The target was a phage tail assembly protein, with this sequence: METITLTKAITVKGKEVDKIELDFNSVTGQDMINAETEARAAGDQSPSVLLSMKYQAALAAKIIGISYDDVIGLPGEDFKKIVLPVANFLLS

The starting binder was this nanobody, numbered sequentially along its chain: EVQLVESGGGLVQPGRSLTLSCAASGFAVSDYNMGWYRQAPGKQRELVAAIILDEPLYADSVKGRFTISRDNAKNSIYLQMNSLRPEDTALYYCAATHLRTFKGYWGQGTQVTVSS

All structures, and all judgments of whether binding rose, fell or held, were computed rather than measured.

When N33Q and A59M were introduced into the starting nanobody, our working design, predicted binding declined. Asn33 in CDR1 had hydrogen-bonded to the backbone of target Leu51, while Ala59 in CDR2 only grazed target Leu91. The longer glutamine may have misplaced that bond, but the mutant had no reliable pose to inspect.

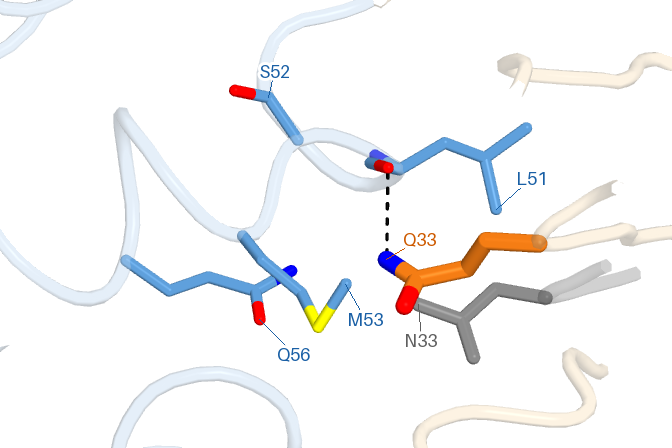
N33Q near target Leu51, with the old side chain gray, the new one orange and target residues blue. Only one of the repeated predictions is pictured each time, with dashes for its possible hydrogen bonds; some don't hold up in repeat predictions, and the text doesn't count them.

For L53E with A59I, the predicted outcome was a large loss of affinity. Leu53 in CDR2 had rested against target Met53 and Lys80. A charge may be costly there even beside a lysine, though the mutant's pose was uncertain and A59I could share the blame.

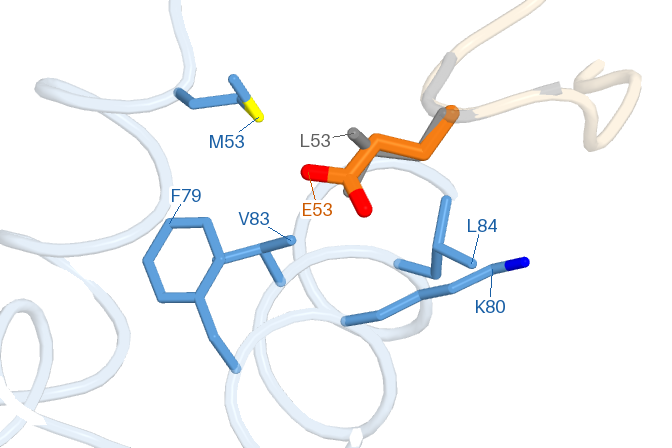
L53E, overlaid on the earlier pose, near target Met53 and Lys80.

Next came L53Y with E55W; relative to the working design, modelled binding deteriorated sharply. Binder Leu53 had met target Met53 and Lys80, and binder Glu55 target Leu84. No dependable pose emerged, perhaps because two large rings crowded this helical surface.

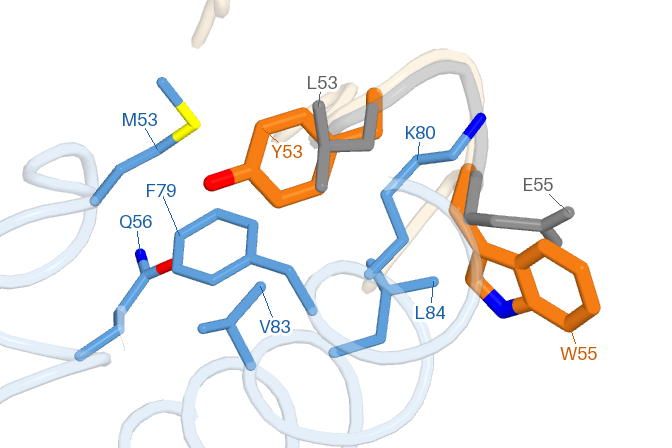
L53Y and E55W near target Met53, Lys80 and Leu84.

When M34L and T97D were introduced, predicted binding held steady. In CDR3, Asp97 kept threonine's contacts with target Ser46 and Leu51 and added a hydrogen bond to that serine, while binder residue 34 still only brushed target Leu51. The extra bond brought no net benefit, and neither substitution was kept.

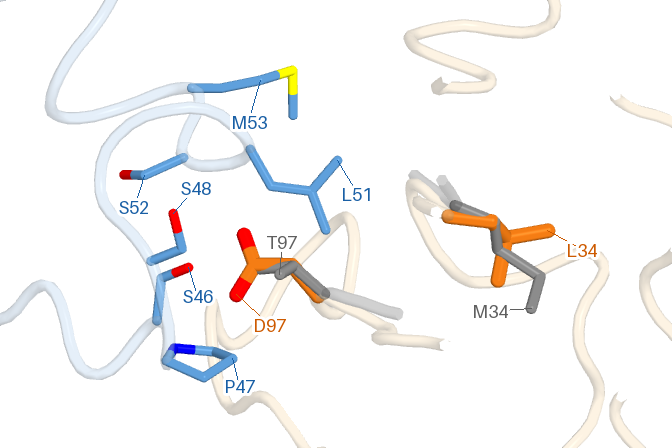
T97D and M34L near target Ser46 and Leu51.

For M34H with L53M, the prediction was essentially unchanged affinity. Binder His34 stayed peripheral. The flexible methionine kept target Met53 and Lys80 and also reached Phe79 and Leu84, while binder Asp60 lost target Ser92. We therefore stayed with the starting sequence.

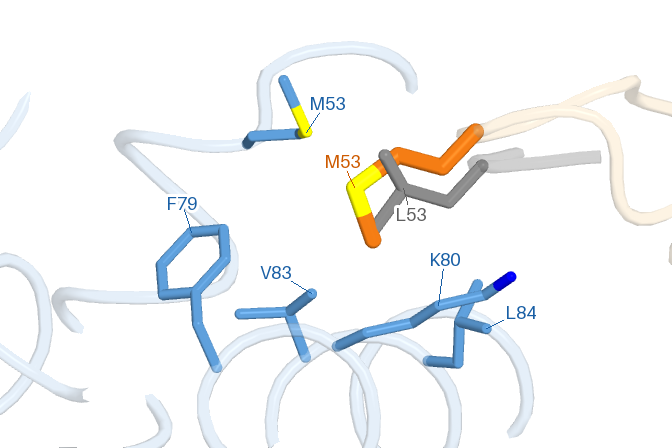
L53M among target Met53, Phe79, Lys80 and Leu84.

Then came L57T with T97L; computed binding fell far below that of the working design. Leu57 in CDR2 had covered target Ala87, Asn88 and Leu91, and binder Thr97 had touched target Ser46 and Leu51. Lost nonpolar coverage of the helix is one possible cause, but the mutant could not be placed reliably.

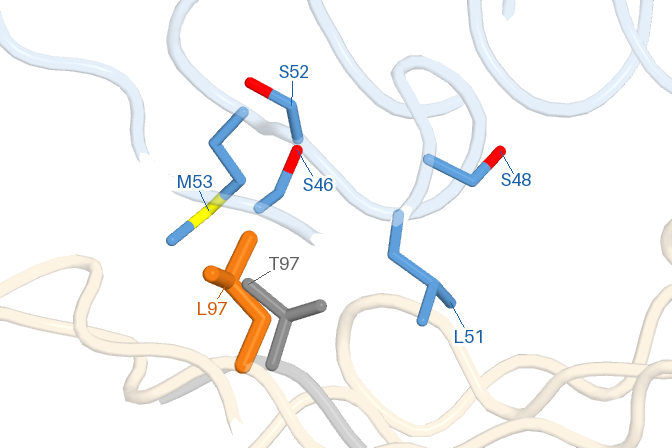
T97L near target Ser46 and Leu51.

When L53I and L99H were introduced, predicted binding improved. Binder Ile53 kept leucine's partners, target Met53 and Lys80. In CDR3, His99 lay against that methionine, which Leu99 had hardly reached, and framework Trp106 gained target Ser48. A flat ring can sit well against methionine, although this mutant did not separate the two substitutions. Both entered the working design.

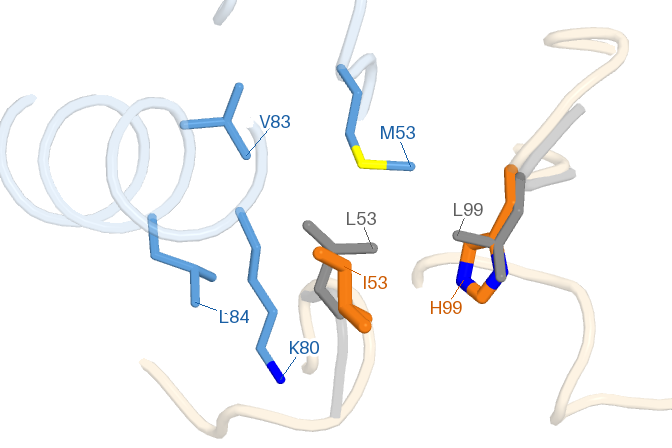
L53I and L99H near target Met53 and Lys80.

For I53L with H99I, the predicted outcome was a loss of affinity. Binder residue 53 kept its partners, but Ile99 scarcely reached target Met53, and framework Leu47 lost target Leu51. This again suggested a useful role for the histidine ring, which stayed.

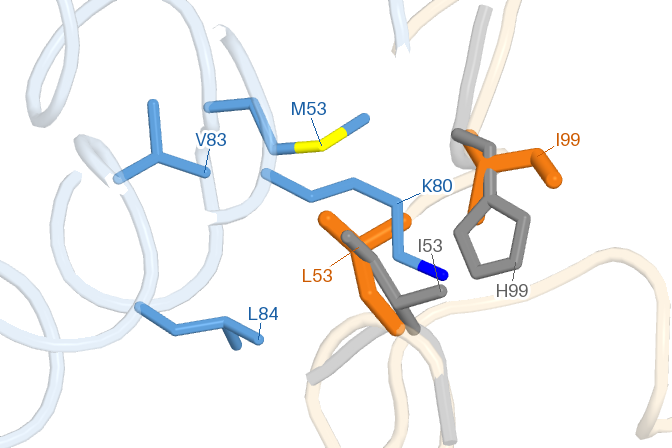
I53L and H99I near target Met53 and Lys80.

Next came I52V with T97R; against the working design, modelled binding deteriorated severely. Ile52 in CDR2 had bridged target Leu51 and Leu84, while binder Thr97 sat against target Ser46, Leu51 and Ser52. Valine may have shortened the bridge, or the long, charged arginine may not have fitted; no trustworthy pose settled the matter.

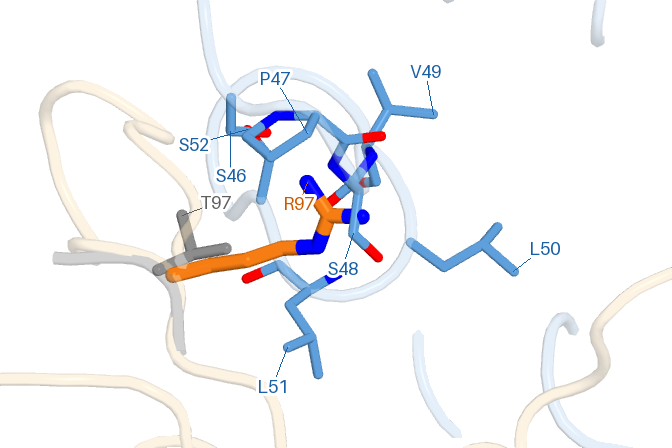
T97R, overlaid on the earlier pose, near target Ser46, Leu51 and Ser52.

When T97H and F102G went in, predicted binding strengthened. Binder His97 kept threonine's contacts and added hydrogen bonds to target Asp44 and Ser46. Gly102 in CDR3 gave up phenylalanine's contacts with target Met53 and Lys54 and its backbone bond to Ser46, and binder Leu57 lost target Leu91. The new bonds may have outweighed those losses, or removing one ring may have made room for another. Both substitutions were carried forward.

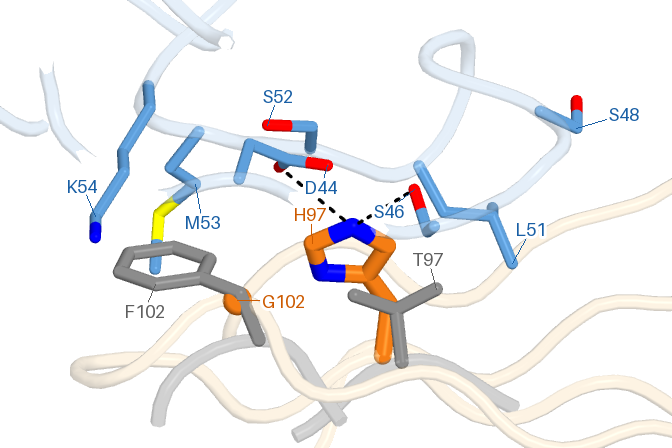
T97H and F102G near target Asp44, Ser46, Met53 and Lys54.

For H97V with G102S, the prediction was a gain of affinity. Binder Val97 lost histidine's hydrogen bonds but still nestled against target Ser46, Leu51 and Ser52. Where glycine had made little contact, binder Ser102 touched target Asp44 and Lys54, paired its backbone with that of Ser46 and hydrogen-bonded to Ser52. A small hydroxyl apparently suited this polar loop. Although binder Asp54 lost a salt bridge to target Lys80, this mutant became the working design.

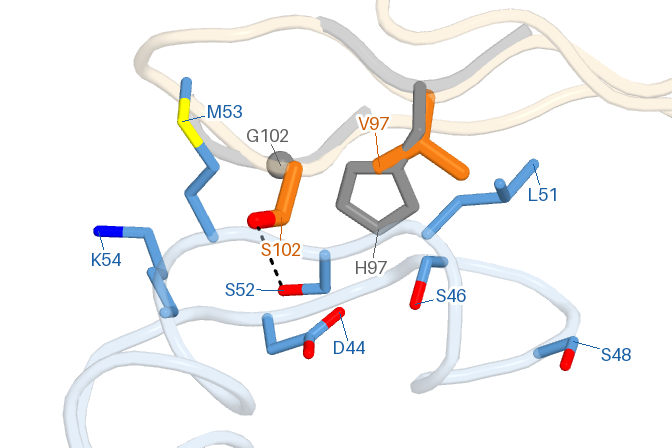
H97V and G102S near target Asp44, Ser46, Leu51 and Ser52.

Then came I53L with S102G; relative to that working design, computed binding weakened. Binder Gly102 kept only the backbone bond to target Ser46, binder Leu53 lost target Lys80, and binder Ile52 lost target Ala87. Contacts thinned in both binder loops, so either reversal could have mattered.

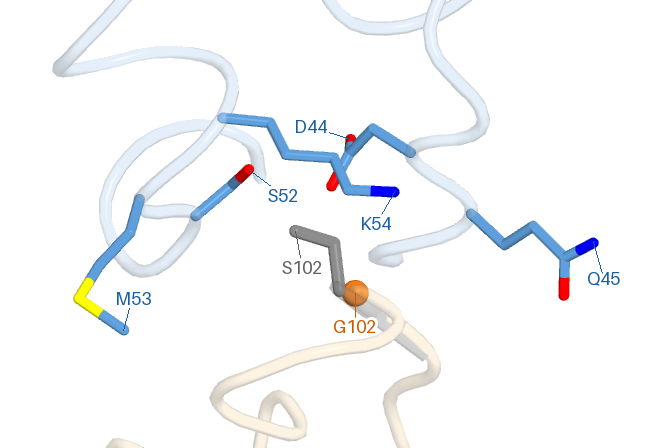
S102G near target Asp44, Ser52 and Lys54.

When N33M and S102N were introduced, predicted binding dropped steeply, leaving no credible pose. Methionine's side chain could not replace binder Asn33's hydrogen bond to the backbone of target Leu51, and asparagine may have fitted poorly where binder Ser102 had bonded to target Ser52.

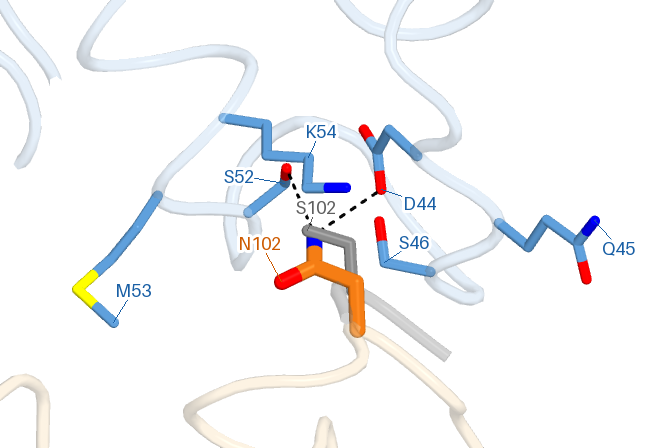
S102N near target Asp44, Ser46 and Ser52.

For V97D with S102F, the predicted outcome was a large loss of affinity. Binder Asp97 hydrogen-bonded to target Ser46 but brought its negative charge close to target Asp44. Binder Phe102 kept the backbone bond and target Lys54, yet lost Asp44 and Ser52. Recall that aspartate had been tolerated in place of threonine alongside this same phenylalanine, so losing valine and serine may have mattered as much as repulsion.

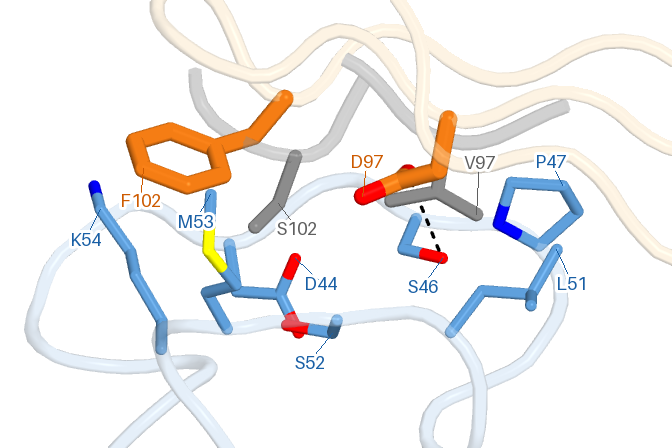
V97D and S102F near target Asp44, Ser46 and Lys54.

Next came M34V with L57N; compared with the working design, modelled binding was far weaker. Binder residue 34 remained marginal, while Asn57 traded target Ala87 and Asn88 for Leu91. A polar amide was probably a poor replacement for leucine on this helix, and a restored salt bridge from binder Asp54 to target Lys80 did not compensate.

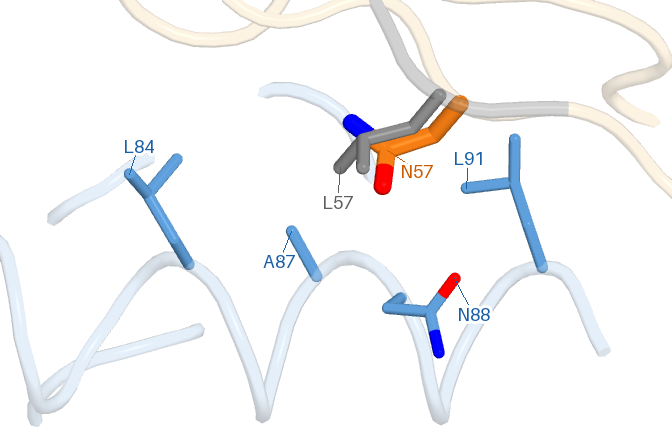
L57N near target Ala87, Asn88 and Leu91.

When I52F and L57V went in, predicted binding declined sharply. Binder Phe52 kept isoleucine's partners and added target Gln56, while binder Val57 exchanged target Ala87 for Leu91. Farther away, binder Val97 and Ser102 both lost target Ser52, and Trp106 lost target Ser48, hinting that the nanobody had shifted on the surface.

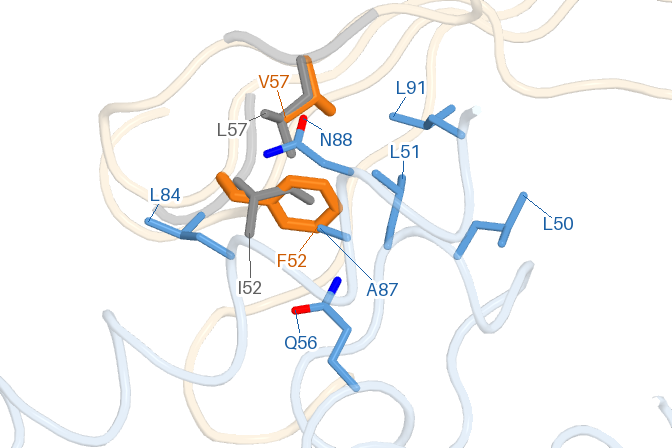
I52F and L57V near target Gln56, Leu84, Ala87 and Leu91.

For L57F with Y105L, the prediction was lower affinity. Binder Phe57 added target Leu84 and Leu91 to Ala87 and Asn88, binder Ile53 also gained that Leu84, and CDR3 residue 105 still only skimmed target Pro47. These broader contacts did not explain the decline.

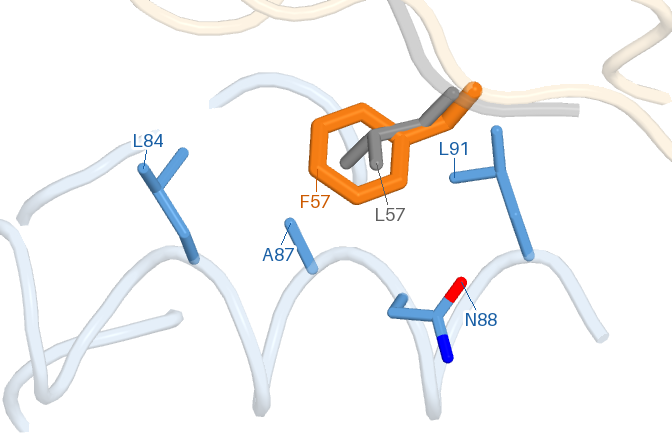
L57F near target Leu84, Ala87, Asn88 and Leu91.

Then came N33F with V97T; relative to the working design, computed binding deteriorated greatly, with no reliable pose. Threonine had sat against target Ser46 and Leu51 in earlier designs, so suspicion fell mainly on binder Phe33, whose bulky ring could not reproduce asparagine's bond to the target backbone.

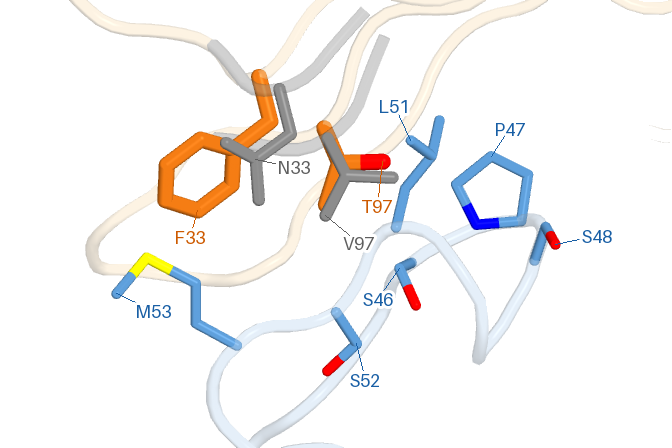
N33F and V97T near target Ser46, Leu51 and Ser52.

When I52M and L57I were introduced, predicted binding fell heavily. Binder Met52 retained target Leu51, Leu84 and Ala87, while binder Ile57 kept target Ala87 and swapped Asn88 for Leu91. So small a change in contacts hardly accounted for the loss, though side-chain shape may have mattered.

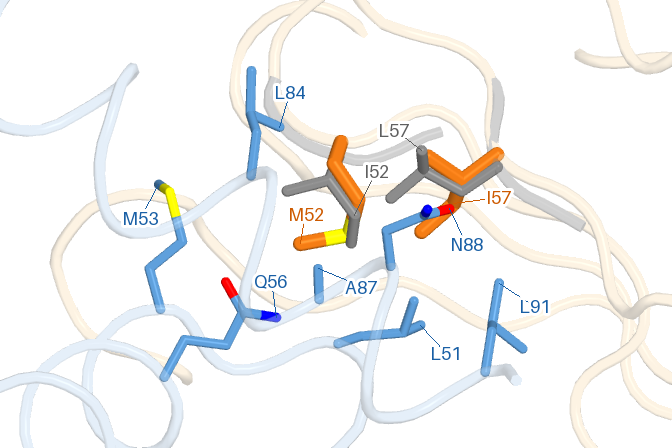
I52M and L57I near target Leu51, Leu84, Ala87 and Asn88.

The best design overall carried L53I, T97V, L99H and F102S. It had a confidently modelled interface and was predicted to bind far better than the start. Its sequence was: EVQLVESGGGLVQPGRSLTLSCAASGFAVSDYNMGWYRQAPGKQRELVAAIIIDEPLYADSVKGRFTISRDNAKNSIYLQMNSLRPEDTALYYCAAVHHRTSKGYWGQGTQVTVSS

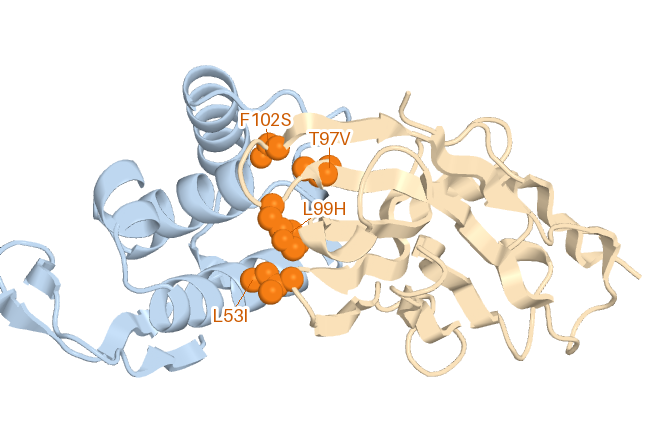
The final complex, with the target pale blue, the binder pale orange and side chains that differ from the start as orange spheres.

So what did this target want from a binder? Around target Leu51, the predictions favored a hydrogen bond to the backbone from binder Asn33, with nonpolar cover from binder Tyr37, Leu47, Ile52 and Val97. Along the target's helical stretch from Lys80 to Asn88, they favored aliphatic side chains of particular shapes: binder Ile52, Ile53 and Leu57. They also favored the ring of binder His99 against target Met53, and a small hydrogen-bonding residue, binder Ser102, among target Asp44, Ser46 and Ser52.

The predictions argued against replacing binder Asn33, Ile52 or Leu57, since every mutant that did so fared worse, even with conservative substitutions. They also disfavored mutants with glutamate or tyrosine at binder position 53, leucine or arginine at 97, or a replacement for Ser102. Because substitutions came in pairs, each single-position preference remained an inference, but overall the predictions favored side chains that fitted over those that simply touched more of the target.